# Designing a minibinder against a Knr4/Smi1-like protein

A tryptophan on one of the target's helices marks this binding site, with strands and loops nearby and acidic side chains all around. The target is a Knr4/Smi1-like domain-containing protein from Actinomycetes, and the binder is a three-helix protein of 63 residues. All structures and outcomes here are predictions from a structural model, unverified by experiment.

Target sequence: MTDDPDRPEDTMHWAVEELGRVMRPPAGGGDTVDWEALRAETGWELPVDYRDFVAVYGLGAIGDSIGILTPAFGGYPYEDHLLHGTEWPPEDGTLTWASNEAGDDFLWTCVGEPDEWRVVFRPRNRRGEHQYDMGMAEFLLRLVRREIRPPLGAELEFPATFVSWREEETRLLDEDGDLEGF

Starting binder: MRRREFTREDLRELLRLIQKDEPALRRWLRENAGIDVHYGPFAVYFAAHKILREIRRRIERKR

A model of the two together, with the target as the first chain:
């Protein structure tokens, strides 16, 4: 019998589960985030698929190009990168959850309940926005499977891989040894 | 990272700055990598991690 009140009802969002089959998650998992504390402090409630993605993958980059924003992560002295210290509701009705090396933005339009938020791709160097009738995890899955092709300003390498910035930093610290004790 | 060769000491410094001190990280990137990030802290972090990976690759190739 499980008695963990914070565990999902025995399921992971389908798109995150499918993403794990085509883009290997980090062996150590993603970020640990206290979502209830985030909600209490900021009023933000984020989509289930995003929260599952964060738990499985965490802070890092897809295809060495698309960086995924997550809430505050341990050891950093500055504000939460995803929310930028803001409180609900967003002034412009959007929230950016990723960007790439060209400066293109991946965002939600925050209309309706969080699980109803839709993805928008906003290229830096071109006017206009490209809307997708899906959540962020499905968007990423279809991107990695090459089923959708937003006009990215920077090439995405295939097969796409995920690099956890936390694991990268940890491995580099372990390799040098001395940095752990500083 | 065109002309300046990065060292293992540069790697250690960059790792320390990433975890502790964004203003110093911005200065380091400008002065040592020629990268002048004008917008938010995420862009600074992204630039830092690309340089970390480049330094790591150069060190591993030598070994």
């Amino acid at each position: 019998m499980t008695d963990d009140p914070d565990r999902p009802e025995d399921t992971m969002h389908w798109a995150v589960e499918e993403l794990g089959r085509v883009m290997r998650p980090p062996a150590g998992g993603g970020d640990t985030v206290d979502w209830e504390a985030l909600r209490a402090e900021t009023g933000w409630e984020l989509p289930v698929d995003y929260r599952d993605f964060v738990a499985v993958y965490g802070l890092g980059a897809i295809g060495d190009s698309i960086g995924i924003l997550t809430p505050a992560f341990g050891g950093y002295p500055y504000e939460d990168h995803l929310l930028h210290g803001t409180e609900w509701p967003p002034e412009d009705g959007t929230l950016t959850w990723a960007s790439n090396e060209a400066g293109d933005d991946f965002l939600w339009t925050c209309v309706g309940e969080p699980d109803e938020w839709r993805v928008v791709f906003r290229p830096r160097n071109r006017r206009g926005e490209h809307q997708y009738d899906m959540g962020m995890a499905e968007f990423l899955l279809r991107l990695v499977r090459r089923e959708i092709r937003p006009p990215l300003g920077a090439e995405l390498e295939f097969p796409a891989t995920f690099v956890s910035w936390r694991e990268e930093e940890t491995r580099l610290l372990d390799e040098d040894g001395d940095l752990e004790g500083f | 990272m065109r002309r300046r060769e990065f060292t293992r000491e540069d790697l250690r410094e960059l790792l320390r700055l990433i975890q502790k001190d964004e203003p110093a990280l911005r200065r380091w990137l400008r002065e040592n990598a020629g990268i002048d990030v004008h917008y938010g802290p995420f862009a600074v972090y992204f630039a830092a991690h690309k340089i970390l990976r480049e330094i790591r690759r150069r060190i591993e190739r030598k070994r």

That tryptophan is Trp165, and the binder's third helix lies across it. Each round mutates the baseline, meaning the best design so far. Residues numbered above 63 belong to the target, and lower numbers belong to the binder unless marked otherwise.

## The binder's loop and the target's strands

Round 1. How would you characterise the impact of Lys20Ala and Tyr39His on the bound state?

Result: The bound state is predicted to be essentially unaltered, so the baseline stays. Position 20, in the first helix, only grazes the target with either side chain. In the loop, His39 rests against target Gly103 and Arg124, whereas tyrosine just brushes Arg124, but the added contact brings no evident gain.

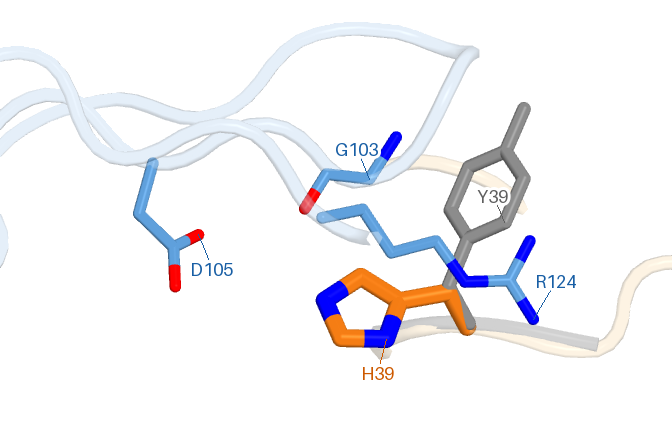
Tyr39His beside Gly103, Asp105 and Arg124, with the old binder laid onto the new pose, the old side chain gray, the new one orange and target residues blue. Only one of the repeated predictions is pictured each time, with dashes for its possible hydrogen bonds; a bond that most other predictions lack is treated as absent in the text.

Round 2. Do Ala43Tyr and Phe46Ile tend to improve or spoil binding?

Result: They greatly improve predicted binding, and both enter the baseline. In the third helix, Ala43 has no lasting contact, but tyrosine reaches target Ser99 and Gly103 and hydrogen-bonds to Asp105. Ile46 keeps the phenylalanine's contacts with Gly67, Glu101 and Trp165, exchanging Ser65 for Ser99 and Asn100. Together they seem to cover this strand surface better, though their shares cannot be separated.

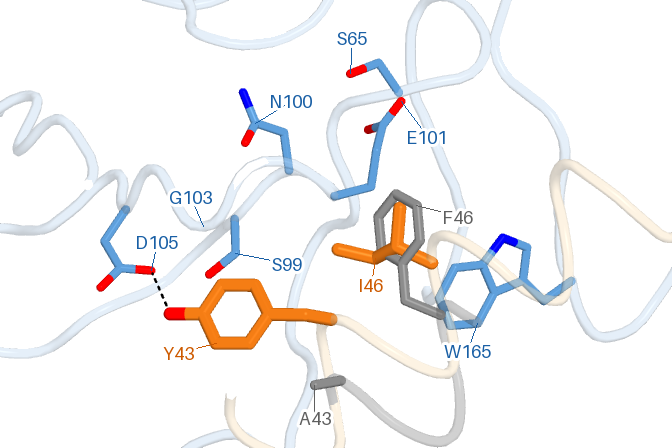
Phe46Ile and Ala43Tyr near Ser99, Asn100, Gly103, Asp105 and Trp165.

## The charged rim

Round 3. Were the binder to carry Ile18Met and Arg56His, how would it fare?

Result: Likely on par with the baseline, which is retained. Met18, in the first helix, loosens isoleucine's contact with target Tyr76. Late in the third helix, His56 removes a positive charge near Arg171 and stays against Leu172, but trades a salt bridge to Glu175 for a hydrogen bond. Gains and losses may cancel.

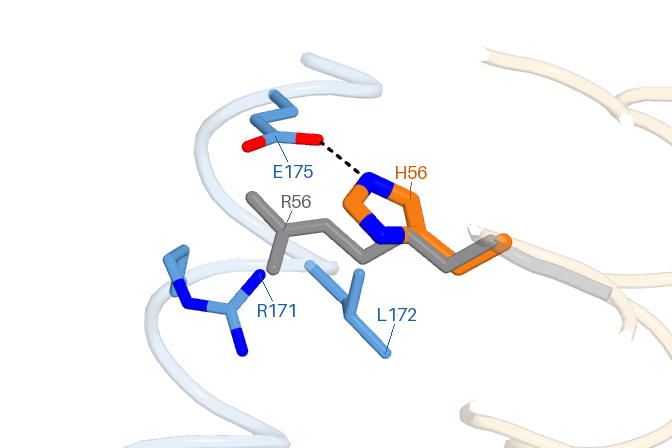
Arg56His beside Arg171, Leu172 and Glu175.

Round 4. Do Arg16Gln, Arg53Phe and Glu60Tyr undermine what the baseline does well?

Result: Yes, they are predicted to undermine it, and are dropped. Position 16 makes no lasting contact either way, and Tyr60 merely removes a negative charge near target Glu175. The likelier cost is in the third helix, where Arg53 forms salt bridges with Asp64 and Glu168, acids that an uncharged phenyl ring only skims.

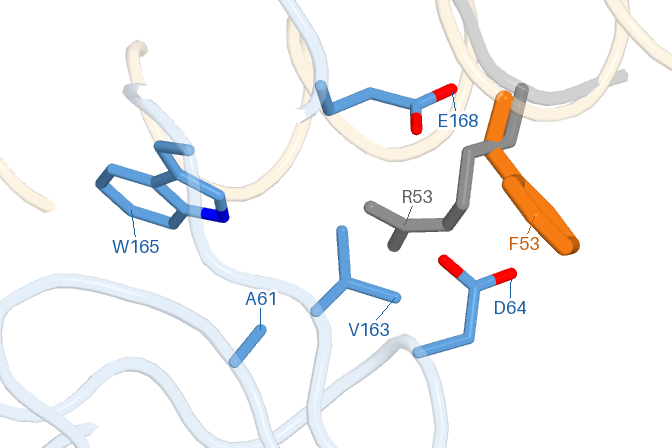
Arg53Phe near Asp64, Val163 and Glu168.

## Around Trp165

Round 5. What impact do Tyr45Phe, Ile51Val and Arg56Gln have on the bound state?

Result: The model finds it stabilised, and all three join the baseline. They all lie in the third helix, where position 51 stays clear of the target. Phe45 keeps tyrosine's contacts with target Tyr76, Tyr78 and Trp165 and adds Phe73, a nonpolar neighbour that may favour a ring without a hydroxyl. Gln56 gives up the Glu175 salt bridge but hydrogen-bonds to Glu168 and Arg171, ending the repulsion with the latter. Either could contribute.

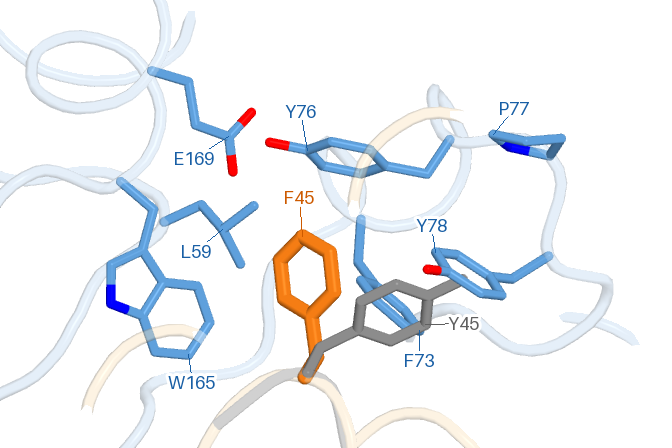
Tyr45Phe among Phe73, Tyr76, Tyr78 and Trp165.

Round 6. Are Leu15Gly and Phe42Asn likely to improve or spoil binding?

Result: They badly spoil predicted binding, and are discarded. In the first helix, glycine loses Leu15's hold on target Glu169, Leu172 and Leu173, and it generally weakens helices too. Phe42, early in the third helix, fills a largely nonpolar pocket involving Gly67, Ile68, Leu69, Phe73 and Trp165. Small, polar asparagine keeps only Leu69, so two hydrophobic anchors appear to go at once.

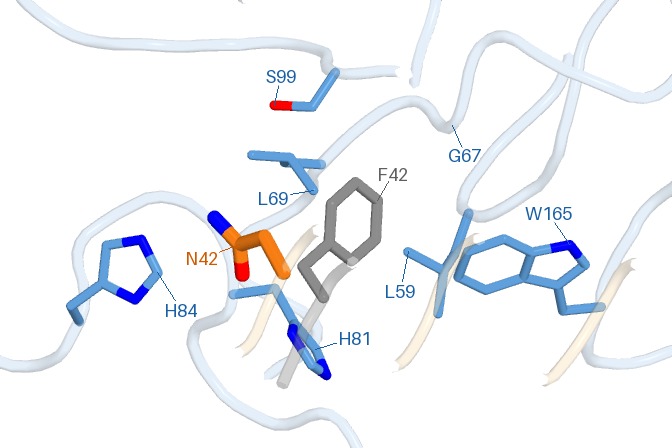
Phe42Asn near Gly67, Leu69, Ser99 and Trp165.

## The flanks of the third helix

Round 7. With Gln19Asp, Lys50Phe and Leu52Ile, how would the binder fare?

Result: Likely far worse than the baseline, which stands. In the first helix, Asp19 replaces a hydrogen bond to target Glu169 with a repelling charge. Phe50 lies against Asp64, Ser65 and Glu101 but cannot form lysine's salt bridge to Glu101. Ile52, branched nearer the backbone, hardly reaches Glu168 and Leu172, where leucine sits snugly. Phe42 also loses part of its pocket, and any of these changes may matter.

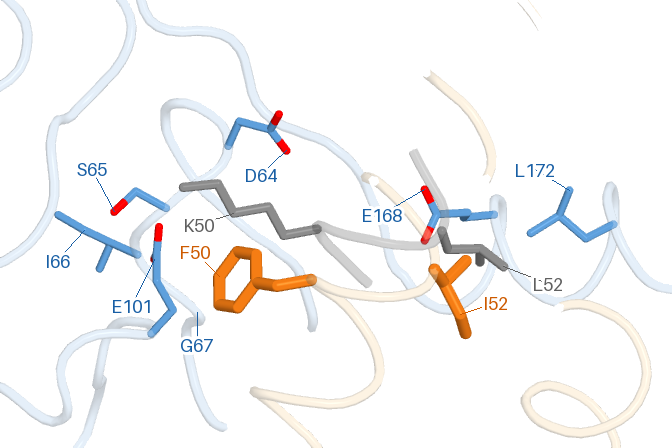
Lys50Phe and Leu52Ile near Asp64, Ser65, Glu101, Glu168 and Leu172.

Round 8. Do Leu11Val, Glu22Arg and Tyr43Phe undermine the baseline?

Result: Yes, severely according to the model, so none is kept. Val11 loses a faint contact between the first helix and target Leu172. Arg22, in the second helix, keeps glutamate's contact with Tyr78, adds Glu79 and hydrogen-bonds to the Pro77 backbone. Phe43 still covers Ser99 and Gly103 but lacks the hydroxyl that bonds to Asp105. That loss is a plausible cause, though it is not tested alone.

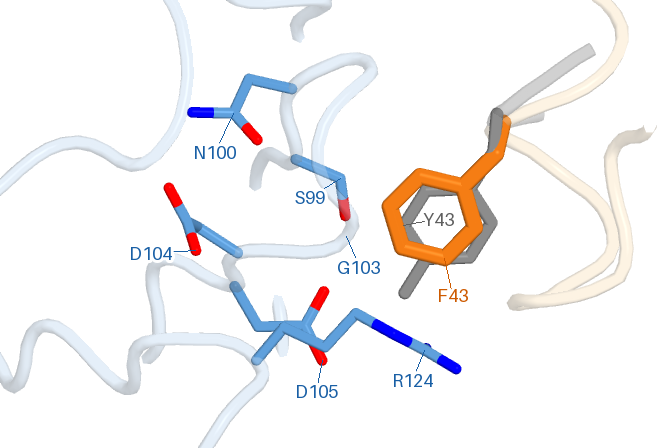
Tyr43Phe near Ser99, Asn100, Gly103 and Asp105.

## The patch beside Arg124

Round 9. How do His38Thr, Tyr39Phe and Ile59Leu affect the bound state?

Result: The bound state is predicted to be stabilised, and all three are carried forward. Neither loop position 38 nor third-helix position 59 has a lasting target contact, before or after. Tyr39 rests on target Arg124 alone, while Phe39 also covers Ala102 and Gly103. A plain ring may sit better on these small residues, although indirect effects of the other mutations remain possible.

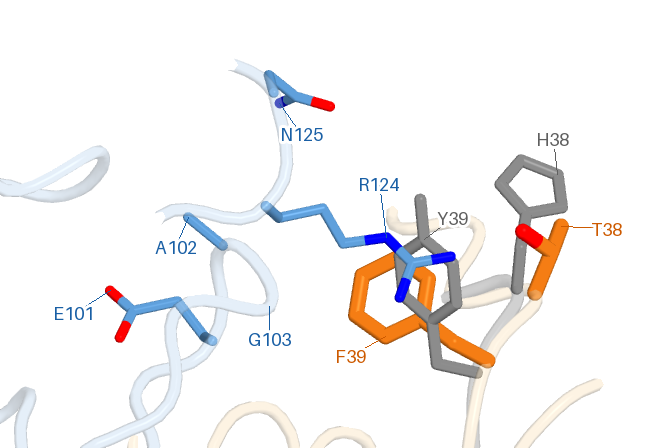
Tyr39Phe and His38Thr near Ala102, Gly103 and Arg124.

## The aromatic cluster

Round 10. Would Pro41Val, Phe45Tyr and Arg53Trp tend to improve or spoil binding?

Result: They tend to spoil it in the model, and are set aside. At the start of the third helix, Pro41 nestles against target Tyr78 and Asp80, while valine just brushes Asp80. Tyr45 loses target Leu59 and Phe73. Trp53 keeps Val163 but cannot form the salt bridge to Asp64. With all three positions losing contacts, the cost may be shared.

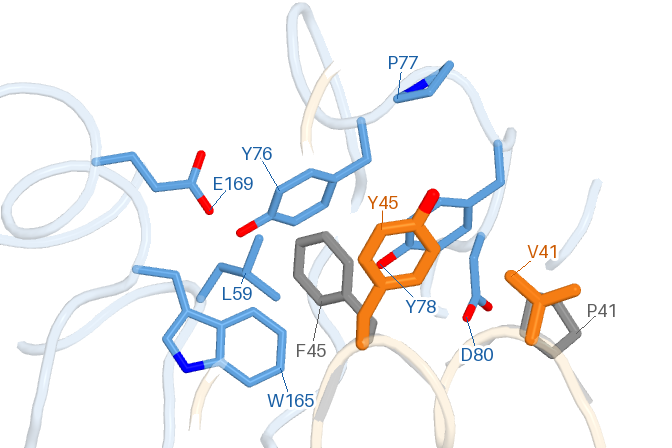
Phe45Tyr and Pro41Val near Tyr76, Tyr78, Asp80 and Trp165.

Round 11. Were the binder to carry Leu15Val, Phe45Tyr and Ala47Arg, how would it compare?

Result: Probably level with the baseline, which remains. Val15 keeps leucine's contacts with target Glu169, Leu172 and Leu173. Tyr45 retains only Tyr78 and Trp165, while Arg47, in the third helix, leans on Glu101, which alanine scarcely reaches. Tyrosine at 45 is therefore tolerable here, perhaps with compensation, and may not explain the previous round's loss by itself.

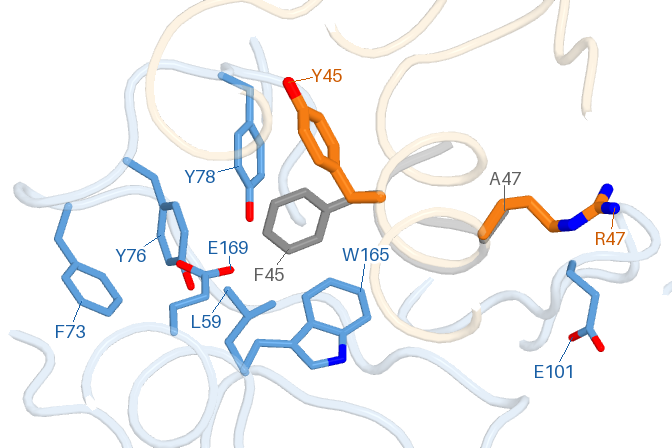
Phe45Tyr and Ala47Arg near Phe73, Tyr78, Glu101 and Trp165.

Round 12. Do Phe42Lys, Phe45Trp and Arg53Ser undermine the baseline's hold?

Result: Yes, the predicted hold weakens, and they are not adopted. Lys42 abandons the nonpolar pocket for a hydrogen bond to target Ser99 and a salt bridge to Asp105. The larger Trp45 gains His81 but loses Phe73 and Tyr76. Ser53 hydrogen-bonds to Glu168 in place of arginine's contacts with Asp64 and Val163. The new polar bonds apparently cannot repay what is lost.

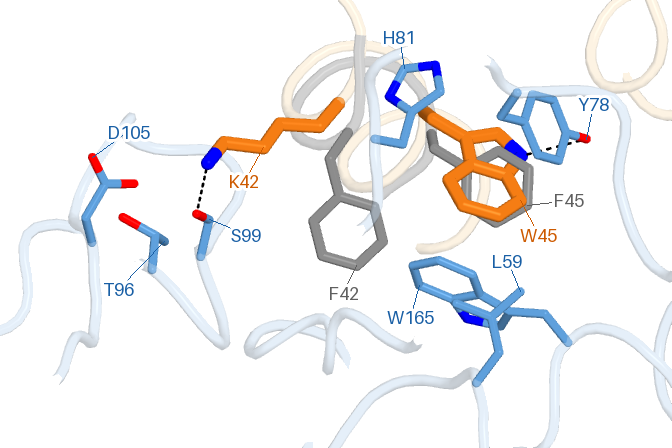
Phe42Lys and Phe45Trp near Tyr78, His81, Ser99, Asp105 and Trp165.

## The floor of the site

Round 13. How would you characterise the impact of Lys20Trp, Phe42Tyr and His49Arg?

Result: The modelled bound state is strongly destabilised, so the baseline stays. Trp20 loses lysine's glancing contact with target Pro77. Tyr42 keeps only Leu69 and Trp165, suggesting the pocket accommodates a hydroxyl poorly. Midway along the third helix, His49 lies on Trp165 and hydrogen-bonds to Glu169. Arginine stays on Trp165, bonds to Tyr76 and forms salt bridges with Glu168 and Glu169, yet does not rescue the design.

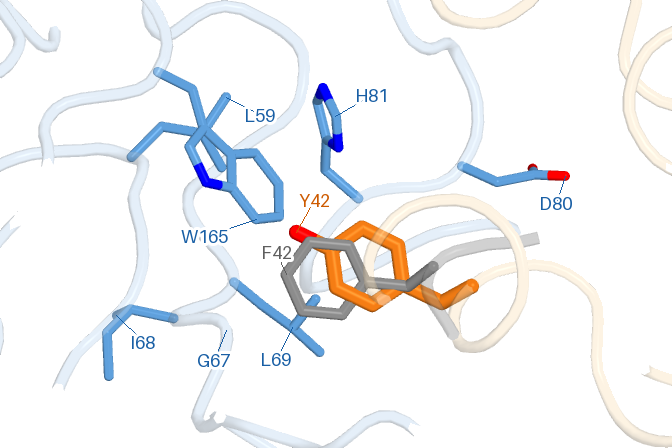
Phe42Tyr near Gly67, Ile68, Leu69 and Trp165.

Round 14. Do Leu15Val, Ile46Val and Gln56Ile tend to improve or spoil binding?

Result: They seem to do neither in the model, and the baseline is unchanged. Val15 again preserves leucine's contacts. The shorter Val46 loses target Gly67 and Ser99 but holds Asn100, Glu101 and Trp165. Ile56 stays against Leu172 without glutamine's hydrogen bond to Glu168. New salt bridges from binder Arg53 and Arg57 may offset these losses.

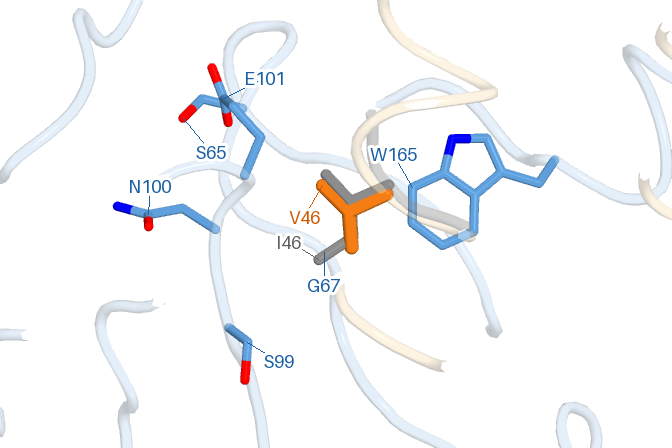
Ile46Val near Gly67, Ser99, Asn100, Glu101 and Trp165.

## Leu172 and the edges of the site

Round 15. How would a binder carrying Arg12Leu, Leu25Asp and Leu52Phe fare?

Result: Likely far worse than the baseline, and it is discarded. The model cannot place this variant reliably, so its new contacts are unknown. In the baseline, first-helix Arg12 meets target Asp176, second-helix Leu25 grazes Tyr78, and Leu52 rests on Glu168 and Leu172. Crowding by Phe52, or a fold disturbed by Asp25, are only guesses.

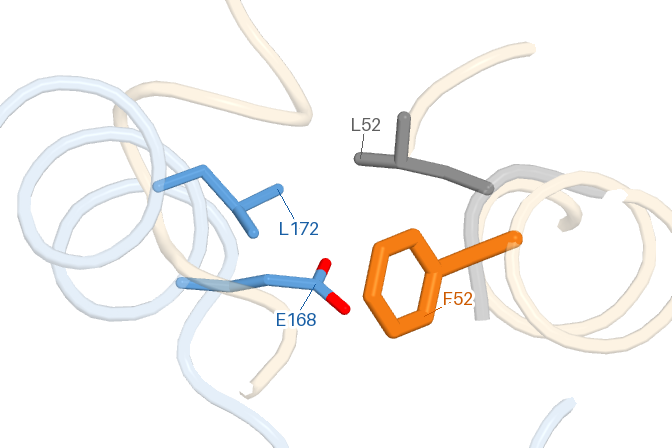
Leu52Phe beside Glu168 and Leu172, with the variant laid onto the earlier design's pose.

Round 16. Do Phe39Glu, Phe42Leu and Arg53Lys undermine what the baseline achieves?

Result: Yes, the predicted loss is large, and none is retained. Glu39 forms a salt bridge with target Arg124 but leaves Ala102 and Gly103 uncovered. Leu42 touches Leu69, Ala98 and Ser99 and loses the rest of the pocket, including Trp165, so hydrophobicity alone seems insufficient there. Lys53 keeps the Asp64 salt bridge but loses Val163.

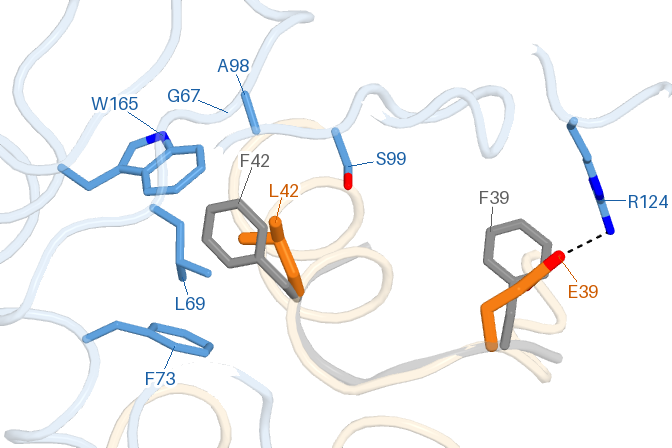
Phe42Leu and Phe39Glu near Leu69, Ala98, Ser99, Arg124 and Trp165.

Round 17. What do Phe39Tyr and Leu52Ala do to the bound state?

Result: They are predicted to destabilise it, and the baseline stands. Tyr39 keeps target Gly103 and Arg124 but loses Ala102. Ala52 is too short to reach Glu168 and only skims Leu172. Both reduce the surface covered, which probably accounts for the decline.

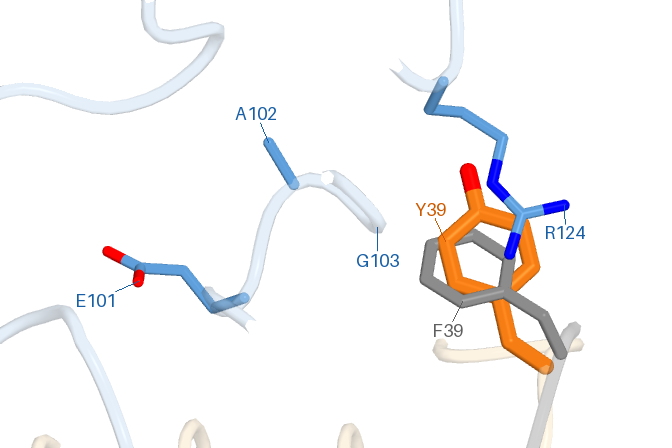
Phe39Tyr beside Ala102, Gly103 and Arg124.

## What this target wants from a binder

The best design comes from round 9 and also carries the mutations of rounds 2 and 5. It is predicted to bind far better than the starting binder, with a confidently modelled interface.

Final binder: MRRREFTREDLRELLRLIQKDEPALRRWLRENAGIDVTFGPFYVFIAAHKVLREIQRRLERKR

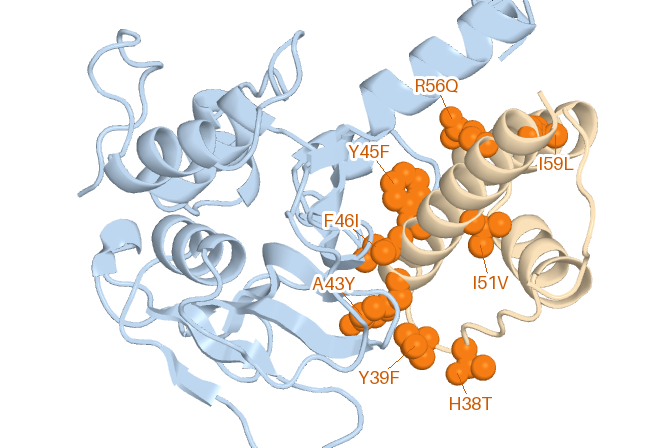
The whole final complex, with the target pale blue, the binder pale orange and side chains that differ from the start as orange spheres.

The predictions favour a third helix that surrounds target Trp165 with Phe42, Phe45, Ile46 and His49. Position 42 looks the most demanding, since every design with asparagine, lysine, tyrosine or leucine there fares worse, though always alongside other mutations. Phenylalanine makes the fullest contact at 45, where tyrosine can be tolerated, and a branched aliphatic side chain suits 46.

Around this core, the favoured residues are Tyr43, whose hydroxyl reaches target Asp105, and Phe39 over Ala102, Gly103 and Arg124. Against the target's helix, the model prefers Leu52 and accepts leucine or valine at 15, while 56 is fairly permissive. On the acidic rim, it favours Lys50 by Glu101, Arg53 by Asp64 and neutral Gln19 by Glu169.

The predictions argue against glycine at 15, an acid facing Glu169, aromatic rings in place of the basic residues at 50 and 53, and changing the size or branching of Leu52. Above all, they disfavour giving up close nonpolar packing in exchange for extra salt bridges.